# Refining a Minibinder for a DUF3710 Domain, Round by Round

The target is a DUF3710 domain-containing protein from Streptomycetaceae.

Target sequence: MEVRLEVADNQAVAATFVQDGSQIQLQAFASTVANLWDDVRREIKEGLLRWASREAVEEIGSLGPELIVPRAGDGEALSFVGSDGPGWFLRGVFSGLAVTPGPARDKFENVFRSTIVVRGDRVLPERAPLVLRLPLDAQIRRR

Starting binder, 65 residues: MKSYEILDKEIIKDGDRIKVKVRVKIDDKIYYASSDDTLKPGETVIVFIFDENGNLVAVIFIAIK

Computed backbone of the complex, before any changes:
Amino acid sequence: MEVRLEVADNQAVAATFVQDGSQIQLQAFASTVANLWDDVRREIKEGLLRWASREAVEEIGSLGPELIVPRAGDGEALSFVGSDGPGWFLRGVFSGLAVTPGPARDKFENVFRSTIVVRGDRVLPERAPLVLRLPLDAQIRRR
Amino acid sequence: MKSYEILDKEIIKDGDRIKVKVRVKIDDKIYYASSDDTLKPGETVIVFIFDENGNLVAVIFIAIK
Repeated sequence: MEVRLEVADNQAVAATFVQDGSQIQLQAFASTVANLWDDVRREIKEGLLRWASREAVEEIGSLGPELIVPRAGDGEALSFVGSDGPGWFLRGVFSGLAVTPGPARDKFENVFRSTIVVRGDRVLPERAPLVLRLPLDAQIRRR
Repeated sequence: MKSYEILDKEIIKDGDRIKVKVRVKIDDKIYYASSDDTLKPGETVIVFIFDENGNLVAVIFIAIK
């Protein structure tokens, strides 16, 4: 399994875990509310319909509320999940074979489920993305 | 989400190099995770914990401050 950082505006704000053409993208945010995923899920669904003309389906999966976006035109299928924690919010986006049930999905669900966010003392704006960094040899480690 | 408990977090400074060490309990087992990289304030490092069989146990996002 390979890990890549996604950079926006010179800051790494997401980590993408890739295997066999499937992936999960993780993004962590500062949050002081216990139910940010409910609001974020609604906003994603509304934005997809309004700006991309794509409908999404809400379901309850093994990770809780899930937003499933079927393939449409050139747009690949996606699945969104989220988890609220103390001082943080974690969002996952599945793509490829990991969107639907199966061995690929199980692997990437384990990545999401196994994620622990340890916040520091710095006060960040609500919903600010956590700026991420990999260890120097993360791409080389194969265990 | 997996059940866990952060037992200890230690920040070690060597000039502008910063290491973070975390002791975490997951499913009644204790794991140690540390960054070997140079970190800066405001960064969150991603640390991976594997068991003795090479299975992923945790992905830890650790903020320095």

All structures below, and every gain or loss described, are computational estimates and not laboratory measurements.

## Round 1: D37Q/I62V

The starting design was the first parent. D37Q replaced a charged residue on the binder's strand 3 that packed against the target's P135 and L136 and hydrogen-bonded to the backbone of L136. I62V trimmed a strand 5 residue that only grazed the target's V118.

Following D37Q/I62V, the target was predicted to be bound worse than by the parent, which was kept. In the model, Q37 hydrogen-bonded to the backbone of the target's L134 instead and lost its packing on P135 and L136, while V62 still only grazed V118. The binder's K2 also lost its packing on the target's R113. The weaker contacts around position 37 are a likely reason, though the two edits were not separated.

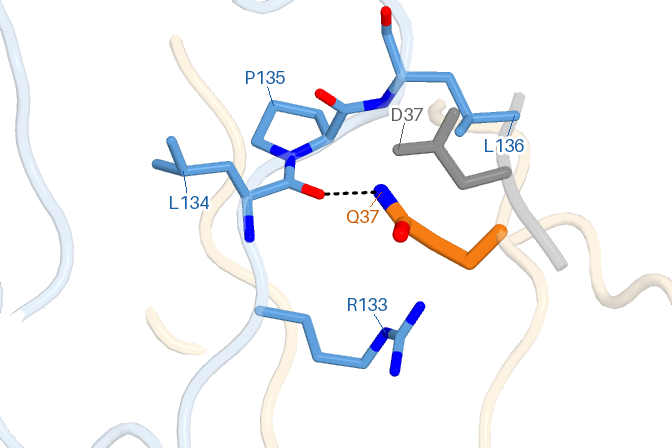
Close-up of D37Q beside the target's R133, L134, P135 and L136, with the old side chain gray, the new one orange and the target blue. Each close-up shows one of several predicted models, with close polar atoms joined by dashes; the discussion ignores those that don't recur across predictions.

## Round 2: I6A/L56M/K65T

I6A cut back a strand 1 isoleucine that packed on the target's V118. L56M changed a loop leucine resting on the target's V111. K65T replaced a lysine near the end of the chain, lightly touching the target's G120, D121 and R122.

The thing to know about I6A/L56M/K65T is that it was predicted to weaken the interaction with the target greatly, so the parent stayed. The model found no reliable placement for the edited binder, leaving no new contacts to read. Alanine offers much less greasy surface than isoleucine, which may have contributed, but the three edits cannot be told apart.

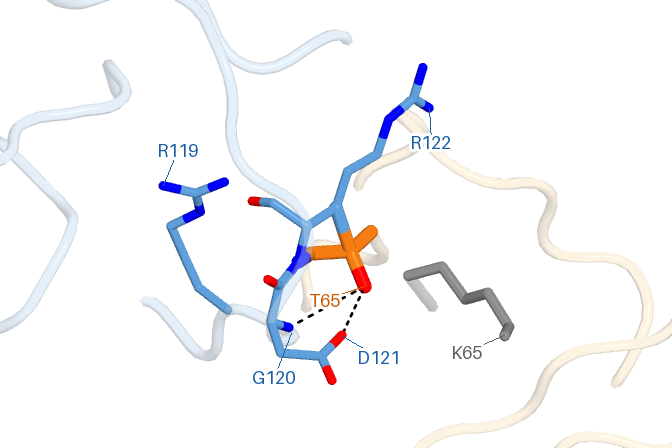
Close-up of K65T near the target's R119, G120, D121 and R122.

## Round 3: I46D

I46 sat on strand 4, packing on the target's L132 and L134 while its backbone paired with that of the target's R133. I46D put a negatively charged side chain in its place.

I46D was predicted to render the binder far less potent at binding the target than the parent, and it was dropped. No dependable pose emerged. With a single edit, the loss can be assigned to this position: a charged aspartate probably pays a high price for being buried against two leucines.

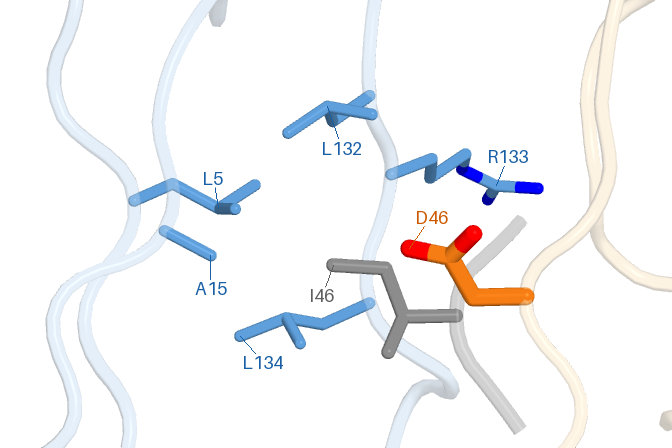
Close-up of I46D, laid onto the earlier design's pose, with the target's L5, A15, L132, R133 and L134.

## Round 4: K9S/F48Q

K9S shortened a strand 1 lysine that lightly touched the target's V118, R119 and G120. F48Q replaced a strand 4 phenylalanine that packed on the target's V3, F17 and L134.

Due to K9S/F48Q, the interaction was expected to be badly undermined, and the parent was unchanged. The model could not settle the edited binder on the target. Swapping a large aromatic ring for a polar amide in a greasy site is the more obvious suspect, but K9S came along with it.

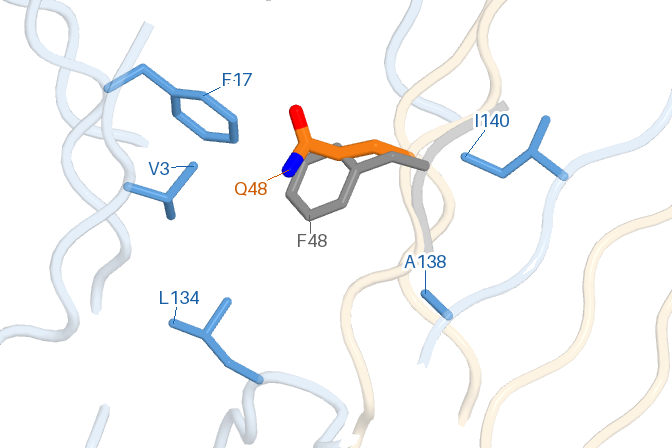
Close-up of F48Q with the target's V3, F17, L134, A138 and I140.

## Round 5: L39I/I60F

L39I reshaped a loop leucine that packed on the target's R133. I60F enlarged a strand 5 isoleucine that packed on the target's I116.

The binder bearing L39I/I60F was predicted to stick to the target far worse than the parent, so neither edit was kept. F60 did reach further, packing on both I116 and V118, and the binder's I62 now packed on V118 too. Yet I39 only grazed R133, and contacts were lost elsewhere: M1 with the target's S83, K2 with R113, and I26 with I116. The larger ring may have disturbed its surroundings, gaining locally while costing contacts at a distance.

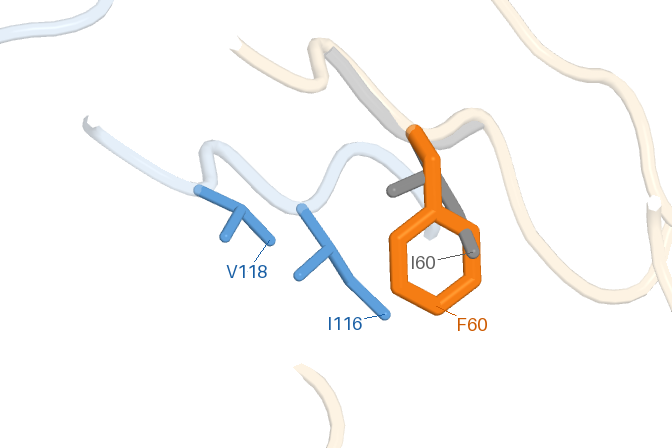
Close-up of I60F with the target's I116 and V118.

## Round 6: K9Q/L39Q/I46G

This round returned to three positions. K9 lightly touched the target's V118, R119 and G120; L39 packed on R133; and I46 packed on L132 and L134 while pairing through its backbone with R133. The edits made the first two glutamine and the third glycine.

Following K9Q/L39Q/I46G, the target was predicted to be bound far worse than by the parent, which remained in place. Again there was no trustworthy pose. Glycine has no side chain to fill the space beside the target's leucines, a plausible contributor in a round that also changed two other residues.

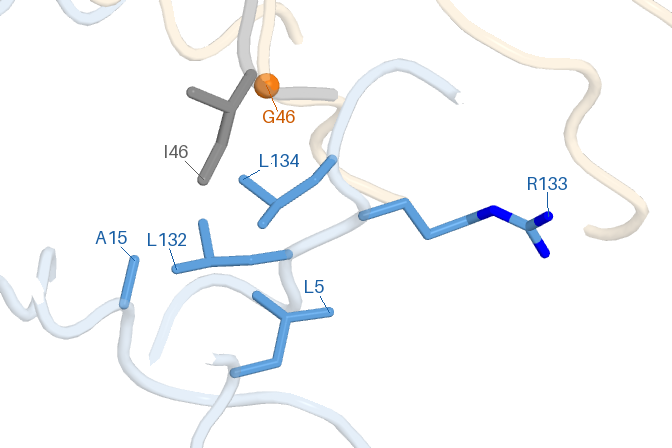
Close-up of I46G with the target's L5, A15, L132, R133 and L134.

## Round 7: V59I

V59, on strand 5, packed on the target's F17 and T115, and its backbone paired with the target's S114 and I116. V59I added one carbon to the side chain and changed nothing else.

The thing to know about V59I is that it was predicted to strengthen the interaction with the target. I59 became part of the new parent. It kept both backbone pairings and the packing on F17, and exchanged T115 for the greasier V111. The likely reason is simple: a slightly larger hydrophobic side chain covered more hydrophobic surface.

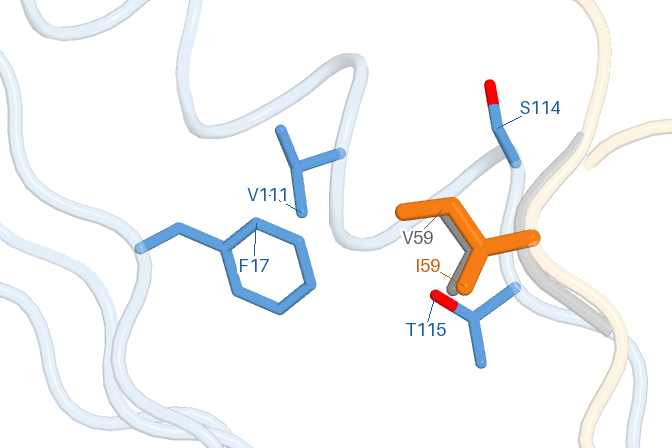
Close-up of V59I with the target's F17, V111, S114 and T115.

## Round 8: G42Q/T44W

G42Q added a side chain to a strand 4 glycine that lightly touched the target's R122 and V131. T44W replaced a small threonine on the same strand, which packed on the target's L132 and paired through its backbone with V131 and R133.

G42Q/T44W was predicted to render the binder far less potent at binding the target than the parent, and both edits were discarded. The model offered no confident arrangement. Both new side chains are much bulkier than the old ones, so crowding along this closely paired strand is a reasonable guess.

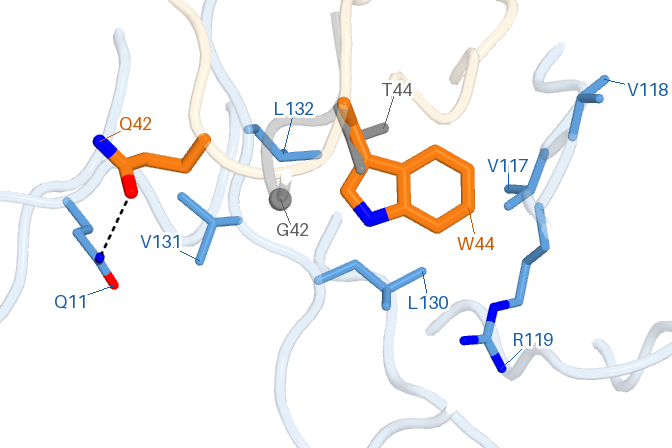
Close-up of T44W and G42Q with the target's Q11, V117, V118, R119, L130, V131 and L132.

## Round 9: K9M

K9M exchanged the strand 1 lysine, still only brushing the target's V118, R119 and G120, for an uncharged, greasy residue of similar length.

Due to K9M, the interaction was predicted to be undermined, so K9 was retained. M9 packed properly on V118, and V57 gained a backbone hydrogen bond to the target's S114. Against that, T38 lost its hydrogen bond to the target's R133. The contacts give no clear verdict; perhaps a charged side chain simply suits this lightly covered spot better than an oily one.

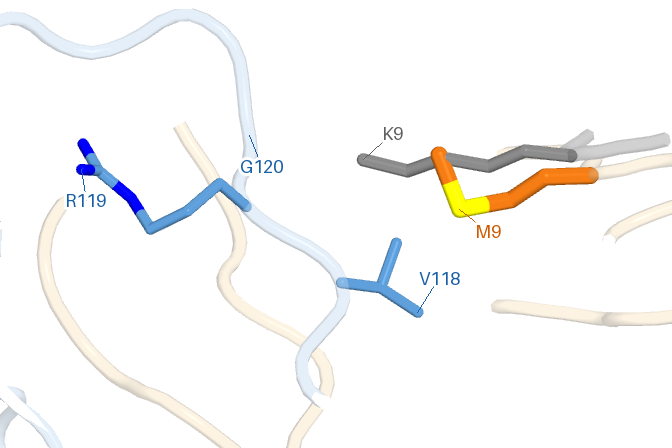
Close-up of K9M with the target's V118, R119 and G120.

## Round 10: I62H

I62 lay on strand 5, just grazing the target's V118. I62H put a polar, ring-bearing side chain there.

The binder bearing I62H was predicted to stick to the target far worse than the parent, which carried on unchanged. The pose could no longer be placed with confidence. Histidine is a poor stand-in for isoleucine beside a valine, which may explain part of the loss, although so light a contact hardly accounts for all of it.

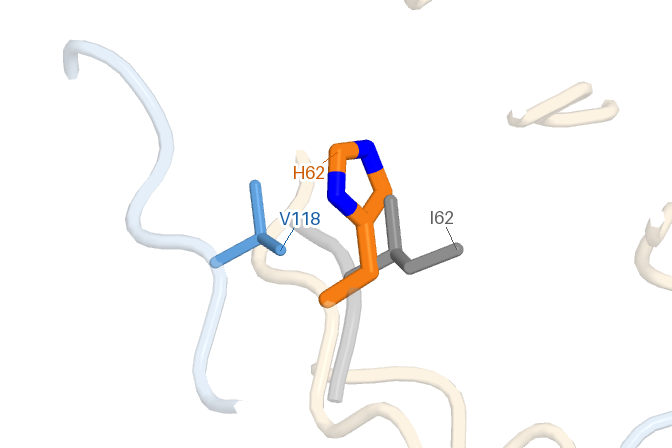
Close-up of I62H with the target's V118.

## Round 11: L56P/F61L/A63T

L56P altered a loop leucine now lightly touching the target's N110. F61L shrank a strand 5 phenylalanine that packed on the target's A28, T115, V117 and L132 and paired through its backbone with I116 and V118. A63T enlarged an alanine whose backbone paired with V118.

Following L56P/F61L/A63T, the target was predicted to be bound far worse than by the parent, and none of the three was kept. L61 held its backbone pairings but packed only on T115 and V117, while T63 kept its pairing with V118. T44 gained a side-chain hydrogen bond to the backbone of the target's V131, and K65 packed on D121, but M1 let go of S83. Proline's rigidity may have hurt the loop, but the round cannot say which edit did the damage.

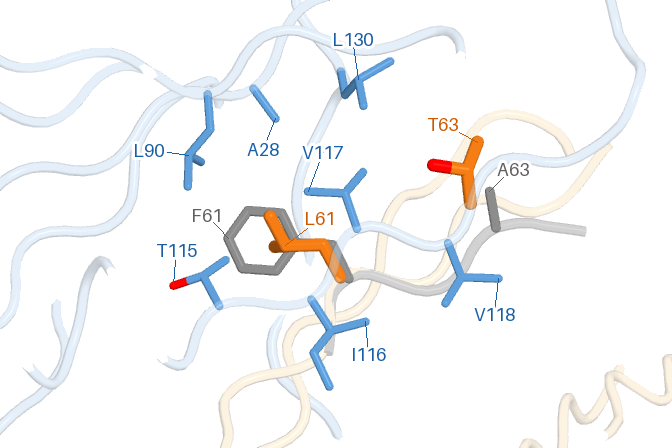
Close-up of F61L and A63T with the target's A28, L90, T115, I116, V117, V118 and L130.

## Round 12: T44V

T44V tested a near match in size at strand 4, replacing threonine's hydroxyl with a methyl group. T44 packed on the target's L132 and paired through its backbone with V131 and R133.

The thing to know about T44V is that it was predicted to weaken the interaction with the target greatly; threonine stayed. Oddly, V44 kept both backbone pairings and the packing on L132, and added packing on L130. The contacts therefore do not explain the result. The missing hydroxyl is the only chemical difference, so it may matter in a way the contacts do not show.

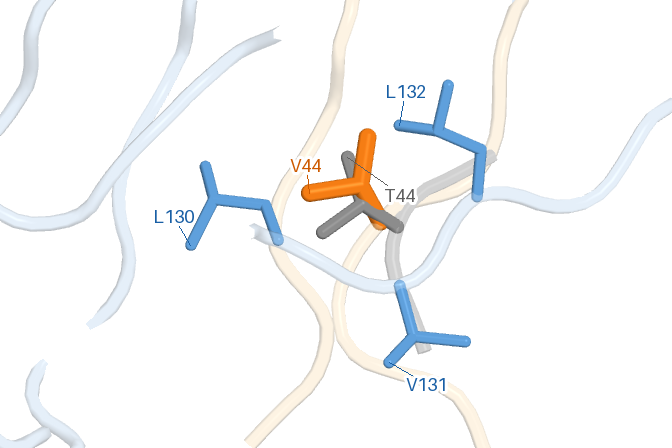
Close-up of T44V with the target's L130, V131 and L132.

## Round 13: D37A/I46L/F61L

D37A removed a charge on strand 3 that, in the current parent, had no steady contact with the target. I46L reshaped the strand 4 residue packed on the target's L132 and L134 and paired with R133. F61L again shrank the strand 5 phenylalanine packed on A28, T115, V117 and L132.

D37A/I46L/F61L was predicted to render the binder more potent at binding the target than the parent, and all three edits were carried forward. L46 kept L132 and its backbone pairing, L61 kept V117 and both of its pairings, and A37 lightly touched L134, P135 and L136. Nearby, D36 paired through its backbone with the target's L136, K40 packed on R133 and E43 on V131, while I59 lost V111. Removing the charge at 37 may have let strand 3 settle closer, but credit belongs to the set.

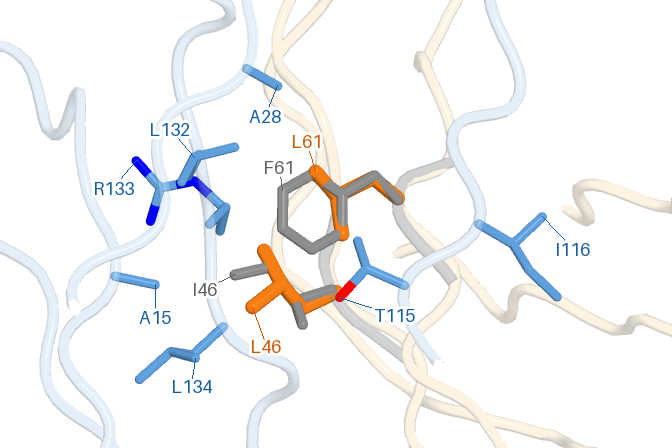
Close-up of F61L and I46L with the target's A15, A28, T115, I116, L132, R133 and L134.

## Round 14: Y4M/I6V

Y4M replaced a strand 1 tyrosine packed on the target's I116. I6V trimmed its neighbor, packed on V118.

Due to Y4M/I6V, the interaction was predicted to be undermined, and the parent was kept. Locally little was lost: M4 packed on S114 and I116, V6 held V118, K9 also packed on V118, and I59 picked up T115. But M1 lost its packing on the target's S83, F112 and R113. That lost patch is the likeliest cause, whichever edit brought it about.

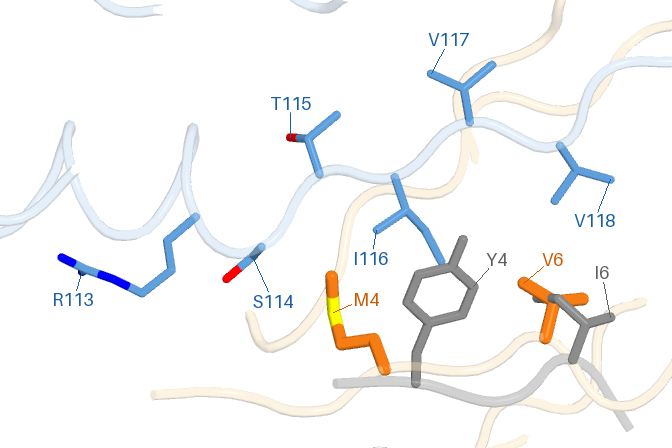
Close-up of Y4M and I6V with the target's R113, S114, T115, I116, V117 and V118.

## Round 15: A63Q

A63, on strand 5, met the target through backbone pairing with V118. A63Q gave it a long polar side chain.

The binder bearing A63Q was predicted to stick to the target worse than the parent, so alanine remained. This happened despite new contacts: Q63 kept the pairing, packed on the target's R119 and G120, and hydrogen-bonded to R119 and to the backbone of G120. I62 also packed on V118, while F48 lost V3. The contacts do not account for the decline; one possibility is the cost of pinning down a flexible side chain.

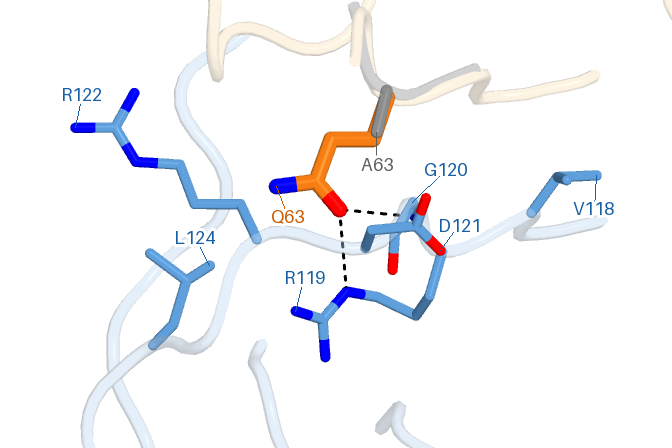
Close-up of A63Q with the target's V118, R119, G120, D121, R122 and L124.

## Round 16: E43Y/L46M

E43Y removed a strand 4 glutamate that packed on the target's V131 and R133 and formed a salt bridge with R133. L46M changed the leucine packed on L132 and paired with R133.

Following E43Y/L46M, the target was predicted to be bound far worse than by the parent, which stood. Y43 packed on R122 and paired through its backbone with V131, but the salt bridge was gone. M46 moved to A15, losing both L132 and its pairing. I26, L61 and I62 gained packing on I116, T115 and V118 respectively, whereas K40 lost R133 and F48 lost L134 and P135. Losing a charge partner for the arginine probably hurt, alongside the shift at 46.

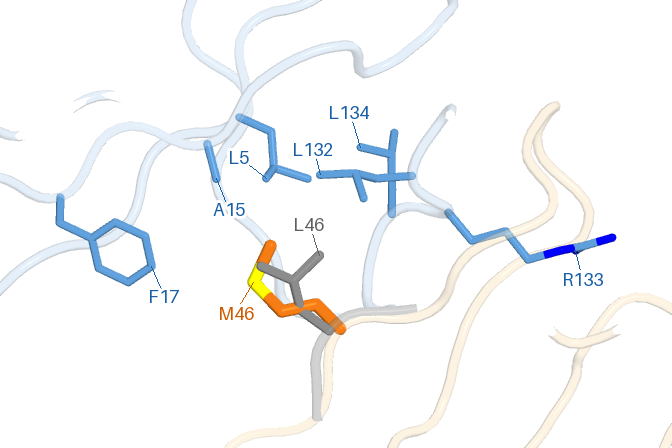
Close-up of L46M with the target's L5, A15, F17, L132, R133 and L134.

## Round 17: A37I/E43R/V57T

A37I enlarged the strand 3 alanine lightly touching the target's L134, P135 and L136. E43R reversed the charge of the residue bridged to R133. V57T changed a strand 5 residue whose backbone hydrogen-bonded to S114.

The thing to know about A37I/E43R/V57T is that it was predicted to weaken the interaction with the target greatly, and the parent was untouched. No pose could be relied upon. Placing an arginine opposite the target's R133 would turn attraction into repulsion, a likely contributor, though not one this round isolates.

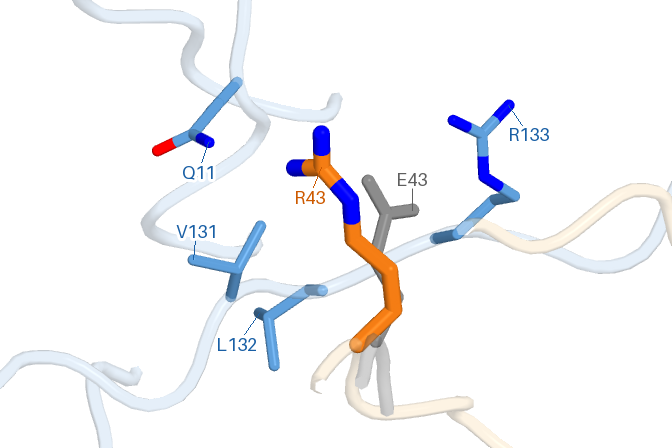
Close-up of E43R with the target's Q11, V131, L132 and R133.

## Round 18: V24I/K65P

V24I added a carbon to a strand 2 valine with no steady contact with the target. K65P replaced the terminal lysine, which grazed the target's R122, with an uncharged proline.

V24I/K65P was predicted to render the binder more potent at binding the target than the parent, and both edits were carried forward. I24 now brushed I116, and P65 still only grazed R122. T38 gained packing on R133, while F48 lost V3. Removing a positive charge near the target's arginine may have helped, but the changes are small and the edits were not separated.

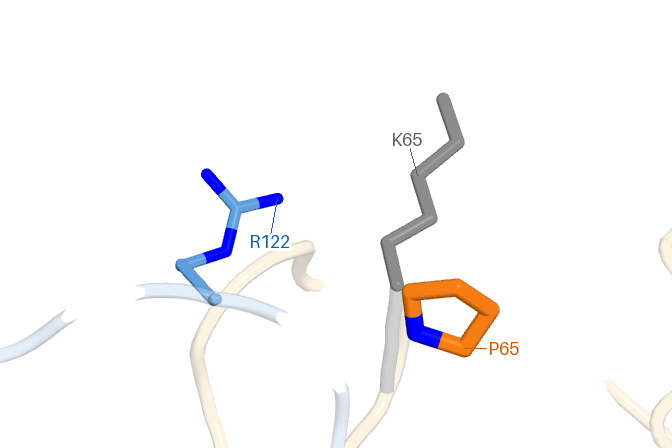
Close-up of K65P with the target's R122.

## Round 19: I26K/I59T

I26K put a charge on a strand 2 residue lightly touching the target's I116. I59T replaced the isoleucine gained earlier, which packed on F17 and paired through its backbone with S114 and I116.

Due to I26K/I59T, the interaction was expected to be badly undermined, and the parent was kept. K26 formed a hydrogen bond to S114, and T59 kept its pairings but lost F17. K9, S35 and F48 gained packing on V118, P135 and V3, yet M1 lost S83 and F112, and K2 lost its backbone pairing with R113. A smaller, more polar residue facing F17 is a plausible weakness, shared with whatever I26K cost.

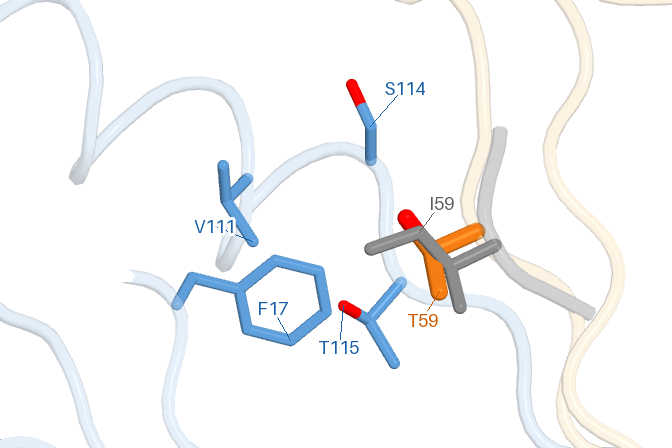
Close-up of I59T with the target's F17, V111, S114 and T115.

## The final design

The best design was the parent from round 18. It carries V24I, D37A, I46L, V59I, F61L and K65P, and is predicted to bind far better than the starting design, with a confidently modelled interface.

Final binder: MKSYEILDKEIIKDGDRIKVKVRIKIDDKIYYASSDATLKPGETVLVFIFDENGNLVAIILIAIP

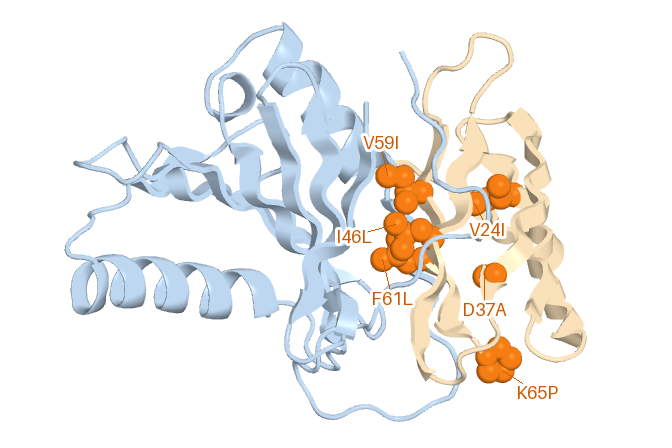
The whole final complex, with the target pale blue, the binder pale orange and the side chains that differ from the start shown as orange spheres.

## What this target wants from a binder

The predictions favor a binder whose strands 4 and 5 pair, backbone to backbone, with the target's segments at 131–133 and 114–118, and whose side chains there are hydrophobic and well fitted. Position 59 gives the clearest lesson: isoleucine beat valine on its own, facing the target's F17. Position 46 favors a branched greasy residue against L132. Aspartate failed there alone, while glycine and methionine failed in company. Leucine was accepted at 46 and 61, but only as part of a successful set, and F61L also appeared in a failed one. Phenylalanine at 48 looks worth keeping against F17, L134 and P135.

Close to the target's R133, the predictions favor a negative charge at 43, with the caution that both replacements came with other edits. Threonine at 44 should stay, since even valine was costly. Small alanine suits 63, where glutamine's extra contacts did not pay. At 37, alanine appeared in a winning set, while glutamine and isoleucine appeared in losing ones.

At the edges, the predictions favor lysine at 9 over methionine and isoleucine at 62 over histidine. They also favor protecting the contacts of M1 and K2 with the target's S83, F112, R113 and S114, which faded in several weaker designs. Above all, they advise against polar or charged side chains facing the target's greasy strands, and against counting a new contact as a gain before seeing what it costs elsewhere.